# Designing a minibinder for a RelE/ParE family toxin

This site on a type II toxin-antitoxin system RelE/ParE family toxin poses a problem of mixed chemistry. Aliphatic and aromatic side chains on its helices and strands sit among arginines, a glutamate and polar amides. A binder has to cover the greasy parts without leaving those polar groups stranded.

The target sequence: MARYTITFFRDQGGDEPVYRWLTEELSPVLRRILGFAMNEVLQEEGVDVCGTEYGRQLGDGLFEFRIRGTVGDFIKKPVPVPNPDEKLLLRIFCHAHGDKVILLLAGYDKLANPSKSRQDTEIELARMRLRAWKLGQKRAAKAVSRRRSP

The starting binder, a helical protein of 92 residues: SMFKGLSKEELEKILKAAEKAKEKAEKAIKSGDLENLEEKLSAIRKELEKAEELHIIAMAFIGPDPSMEKLKKAKEYIEKLIKEVKEALKKA

Computed backbone of the complex, before any changes:
Amino acid sequence: MARYTITFFRDQGGDEPVYRWLTEELSPVLRRILGFAMNEVLQEEGVDVCGTEYGRQLGDGLFEFRIRGTVGDFIKKPVPVPNPDEKLLLRIFCHAHGDKVILLLAGYDKLANPSKSRQDTEIELARMRLRAWKLGQKRAAKAVSRRRSP
Amino acid sequence: SMFKGLSKEELEKILKAAEKAKEKAEKAIKSGDLENLEEKLSAIRKELEKAEELHIIAMAFIGPDPSMEKLKKAKEYIEKLIKEVKEALKKA
């Protein structure tokens, strides 16, 4: 069983922006590669990816999961792919909560949007979502503690 | 949508996998059997993995401490996918 459960940030309207990005914006090939990388690396290592090429600490409980290479680096035979030399550079901004949960807060394709200003925008979005999520966790904890009598 | 550009045959295969996964999730929830919960989640994942397009969703259920909450969450995602595939089939 994997070391972490991956969960998607859900906003107040019930929308899950990373789930939507994965399912609606990524190509089928990139979605497959990212799914394998999250399963084989992120779910097993959590924040420890930050000691490797797969991650970087961003501070304040936020870290970056990074997938870089070519399609051919990740796709297992015997299923051929049309363009194994296609490059990819995917970034997912995450929070590790305790020893069991990785919260996915934002994600984007850096090759499609290589500017530093776009990267800074995505990081700030992830920080805003993390603050909202932490507030929700505190409210849930208070609700449980107030249930002292039936 | 992740189903954009797929043929009617591909969409029908995806729908079949998702509906089988939903059936297993519903049966597992109704049973309330916590002893075999990990096996039930694994079986649901295997049904979803029959379609490459569902693989990313399937892995979201694997992790420590399998629970009825995770099983209900799995059903929620599968129902969302079924709705989306059916909408795509109407346009195919």

Every structure and outcome here is computed, and none is measured. Each design mutates the reference, meaning the best binder so far, and is compared with it.

## I56→M, M59→F and Y77→F

This design is a large predicted loss, with no reliable binding pose. In the starting binder, I56 and M59 on helix 3 cover nonpolar target residues including L22, I6 and M38, while Y77 on helix 4 hydrogen-bonds to the target's E16. The mutations reshape that packing and remove a hydroxyl, but their effects cannot be separated.

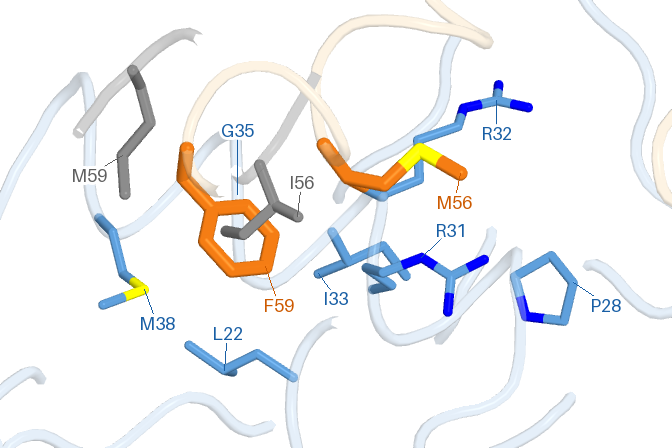
M59→F and I56→M near the target's L22, R31, G35 and M38, with old side chains gray, new ones orange and target residues blue. Dashes in these pictures mark polar contacts in a single prediction; the text goes by what most predictions agree on, which may be fewer bonds.

## M2→K, E38→R, I62→T and G63→T

The prediction is essentially unchanged, so the reference stays. As the pose shifts, binder residue 2 trades its backbone bond to the target's T23 for one to R31, and residue 62 loses its bond to Q43. New hydrogen bonds from the binder's R45 and H55 to the target's Q43 and N39 may compensate.

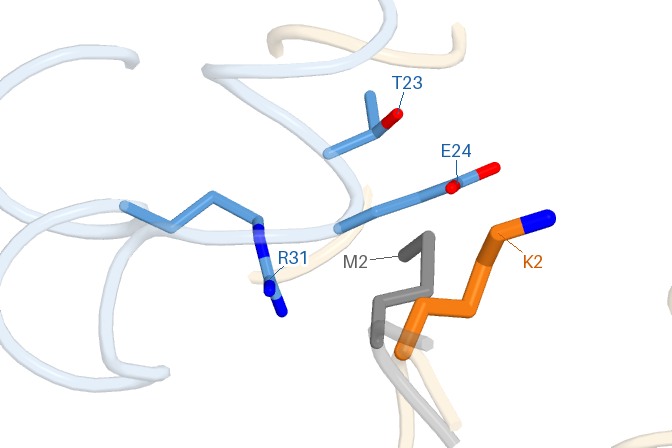
M2→K beside the target's T23, E24 and R31.

## H55→I, I57→P and M59→F

A predicted gain makes this the new reference. Where H55 only grazed the target's F36, isoleucine lies against G35 and N39. F59 keeps methionine's contacts with the target's I6 and M38 and adds F8 and N39, while P57 mostly withdraws from Y19. The binder's E53 also gains a salt bridge to R32.

Broader nonpolar coverage is a plausible cause, since a target glycine leaves room for a bulky neighbor. Evidently F59 alone does not explain the first design's loss.

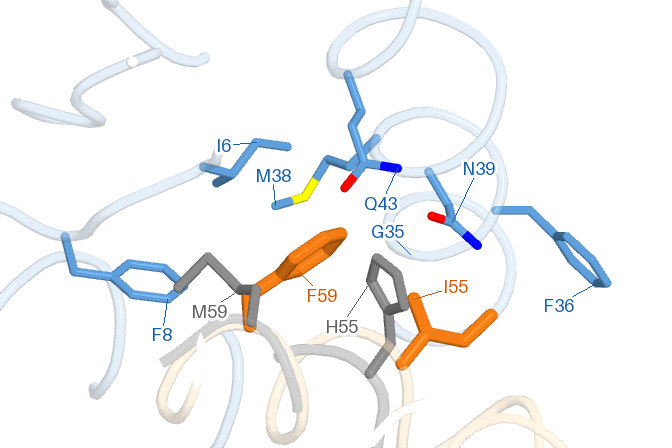
M59→F and H55→I near the target's I6, F8, G35, M38 and N39, with the old binder laid onto the new pose.

## E52→N and F59→I

The result is a large predicted loss, and no dependable pose emerges. Asparagine cannot keep E52's salt bridge to the target's R32, and isoleuc­ine is shorter than the ring that spanned I6, F8, M38 and N39. Either could matter.

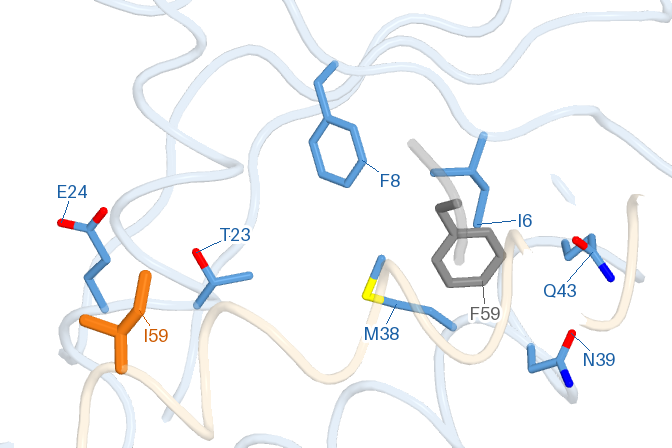
F59→I laid onto the reference pose, near the target's I6, F8, M38 and N39.

## E53→D and A60→K

This pair brings a predicted gain and becomes the reference. D53 preserves the salt bridge to the target's R32, though the binder's E52 loses its own. A60 touched only the target's Y19, whereas lysine lies against both F8 and Y19 and pairs with E16.

A hydrocarbon stem with a charged tip seems suited to aromatics bordering an acid, despite the target's positive R10 nearby. Neither mutation is tested alone, so they share the credit.

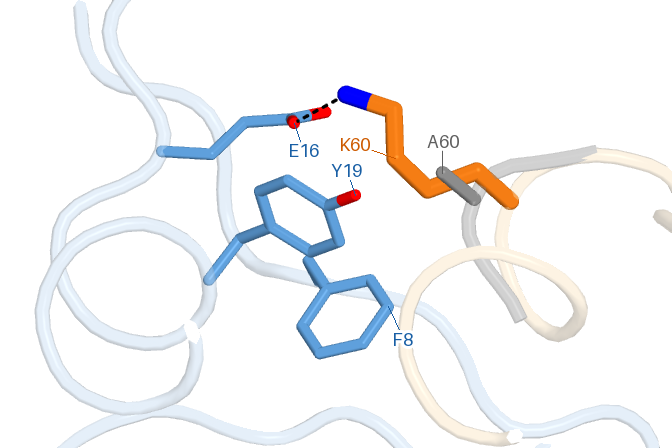
A60→K with the target's F8, E16 and Y19.

## K4→E, E10→Y, K46→E and K60→M

Here the predicted loss is large, leaving no trustworthy pose. The binder's K4 and K46 had little target contact, but E10 paired with the target's R32 and K60 with E16. Neutralizing those partners may be the cost.

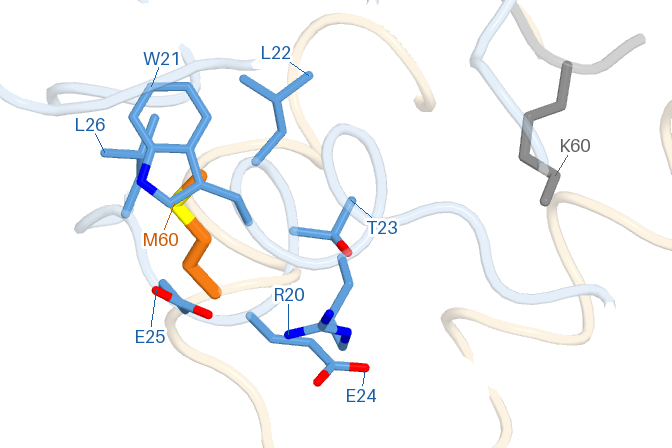
K60→M laid onto the reference pose, with target residues R20 through L26.

## E38→K and S42→E

These charge changes on binder helix 2 give a large predicted loss and an uncertain pose. Neither original residue touches the target consistently, so the contacts offer no explanation.

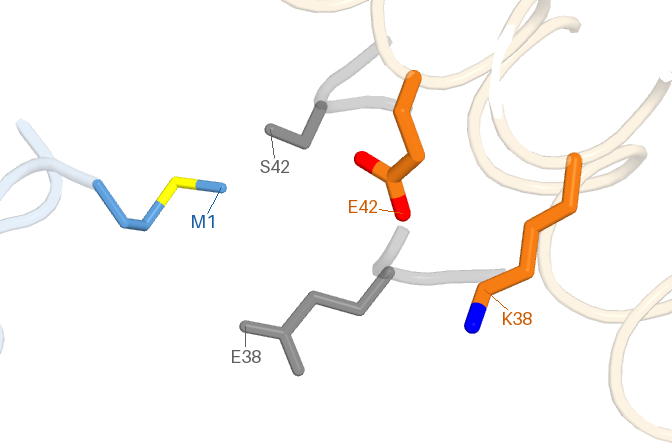
E38→K and S42→E laid onto the reference pose, near the target's M1.

## S31→E, S42→E and Y77→F

A large predicted loss follows, again without a credible pose. The binder's two serines have no stable target contact. Y77 now packs against and hydrogen-bonds to the target's Y19, and phenylalanine cannot supply that bond.

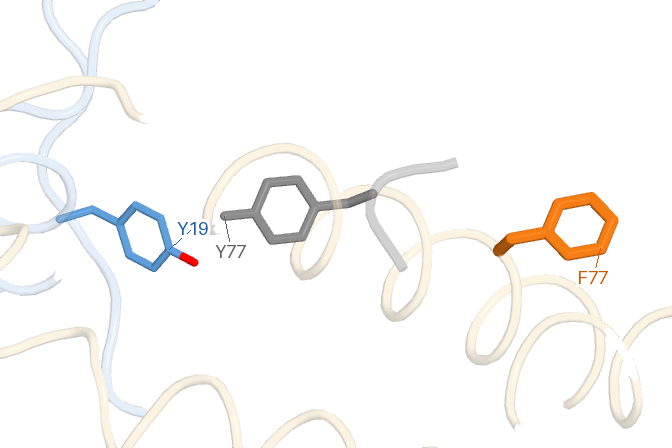
Y77→F laid onto the reference pose, beside the target's Y19.

## S42→E and Y77→F

With S31 left alone, the predicted loss is still large and the pose unresolved, so S31→E is not needed for the drop. Y77's missing hydroxyl is a suspect, but S42→E also appears in a losing design that keeps the tyrosine.

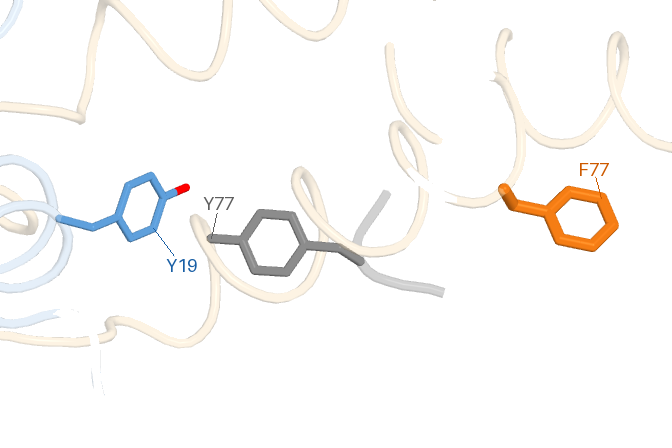
Y77→F and the target's Y19, with the variant laid onto the reference pose.

## R45→S, P57→I and Y77→L

This combination produces a large predicted loss, with no convincing pose. Serine is probably too short for R45's hydrogen bonds to the target's N39 and Q43. The other mutations both alter contact with the target's Y19, restoring the original isoleucine at 57 and removing the ring and hydroxyl at 77.

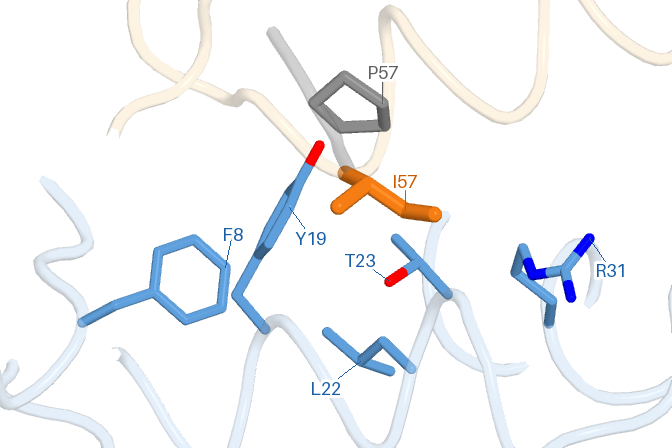
P57→I near the target's Y19, L22 and T23.

## E38→K, S42→E, F61→L and G63→T

The reference moves to this design on a predicted gain. The binder's K38 and E42 now both rest against the target's M1. L61 makes no lasting target contact, and T63, like the glycine before it, only brushes T5.

K38 and E42 fared badly as a pair, so their effect depends on the changes at 61 and 63. Those might adjust the end of helix 3 and its adjoining loop, though the contacts do not show how.

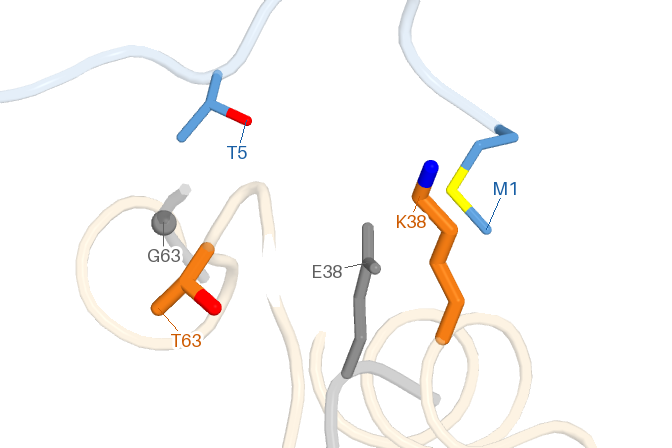
E38→K and G63→T with the target's M1 and T5.

## E39→Q, D53→H and F59→Y

The outcome is a predicted loss. Y59 keeps the packing on the target's I6, F8 and M38 and hydrogen-bonds to N39, while Q39 settles against M1. However, H53 gives up aspartate's salt bridges to the target's R31 and R32. The binder's E10 also loses R32, although E52 regains it. Weaker charge pairing may outweigh the new bonds, or the hydroxyl may carry its own cost.

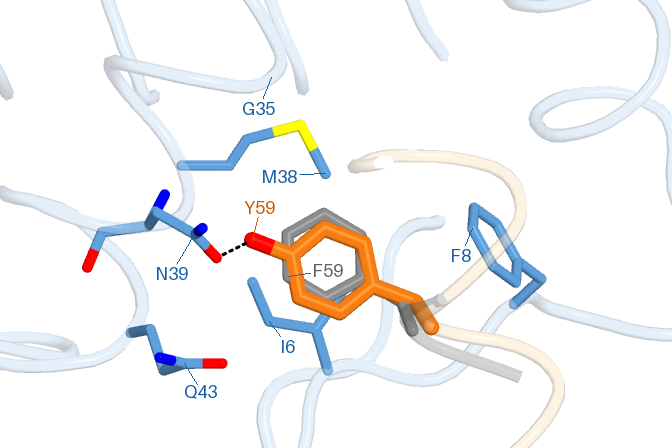
F59→Y among the target's I6, F8, M38 and N39.

## E49→S and K60→W

These mutations also register a predicted loss. The binder's E49 only skimmed the target's N39, making position 60 the likelier cause. Tryptophan touches the target's F8 and hydrogen-bonds to E16, but loses Y19 and the salt bridge. A larger side chain need not cover more of the target.

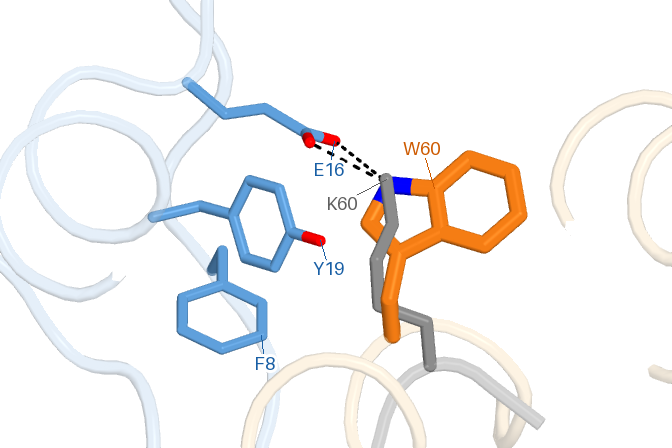
K60→W with the target's F8, E16 and Y19.

## E52→A, D53→E, P57→K and P64→Q

The predicted loss is large, and the binder finds no reliable pose. Alanine shortens a side chain that lay against the target's R32, and the prolines near Y19 and T5 give way to flexible residues. Glutamate at 53 paired with R32 earlier, so the other mutations look more suspect.

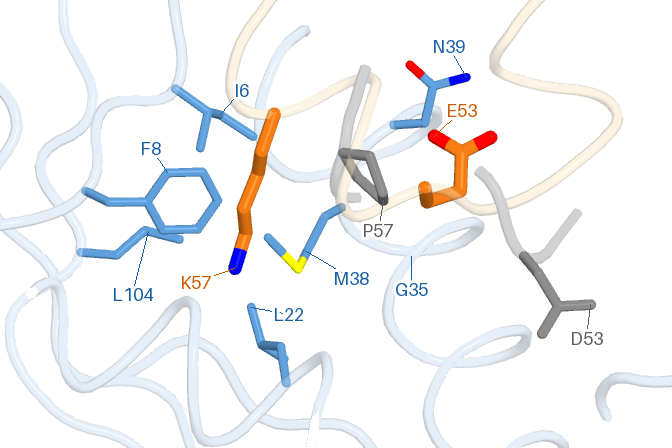
D53→E and P57→K laid onto the reference pose, with target residues including L22, G35 and M38.

## E39→D, E42→S and E49→T

These give no clear predicted change, and the reference holds. Light contacts with the target's M1 and N39 fade, and the binder's D53 loses its salt bridge to R31. These helix 2 glutamates appear dispensable in this background.

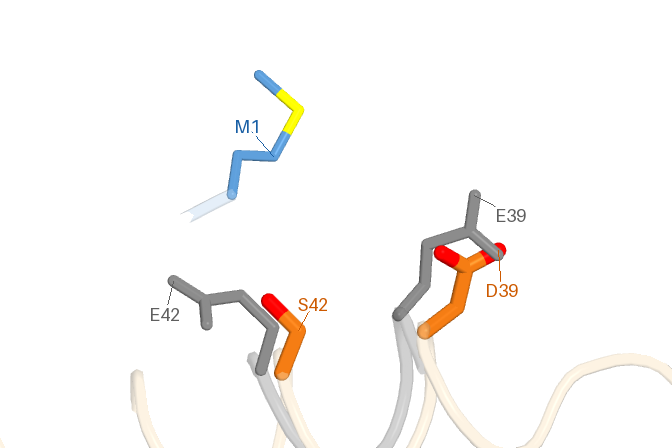
E42→S and E39→D near the target's M1.

## E10→M, E49→R, I55→V and F59→V

This design comes out as a predicted loss. V55 keeps isoleucine's contacts, and R49 stays marginal. V59 still reaches the target's I6 and F8 but no longer M38 or N39. The binder also loses salt bridges from position 10 to R32 and from D53 to R31, so both packing and charge may contribute.

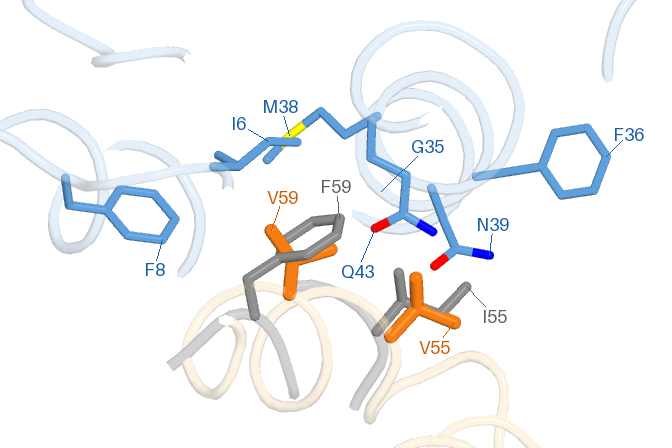
F59→V and I55→V near the target's I6, F8, G35, M38 and N39.

## What this target wants

The best design overall carries E38→K, S42→E, E53→D, H55→I, I57→P, M59→F, A60→K, F61→L and G63→T. It is a large predicted gain over the start, with a confidently modelled interface.

Its sequence: SMFKGLSKEELEKILKAAEKAKEKAEKAIKSGDLENLKEKLEAIRKELEKAEDLIIPAFKLITPDPSMEKLKKAKEYIEKLIKEVKEALKKA

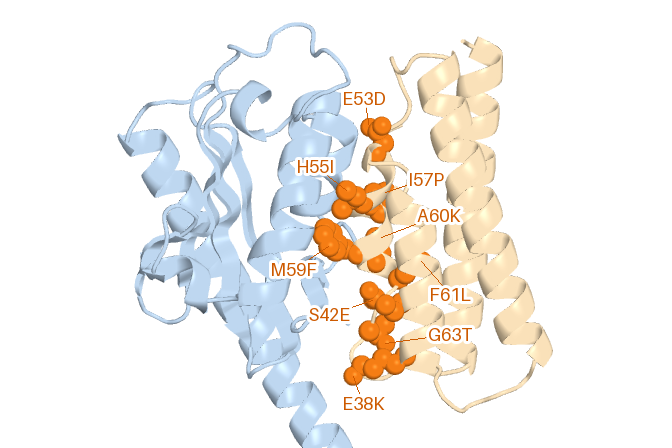
The final complex, with the target pale blue, the binder pale orange and side chains that differ from the start as orange spheres.

The predictions favor a nonpolar face on binder helix 3: I55 over the target's G35 and N39, I56 against Y19, L22, R31 and G35, and F59 spanning I6, F8, M38 and N39. Around that face they favor matched charges, with acids at binder positions 10 and 53 facing the target's R31/R32 patch, and K60 crossing the aromatics to E16. The binder's Y77 adds a hydrogen bond to Y19.

Designs that shrink F59, neutralize those charges or remove Y77's hydroxyl all fare worse in prediction, although always with other mutations present. Contacts with the target's M1 seem less important, and changes on helix 2 are best judged in the company of the mutations around them.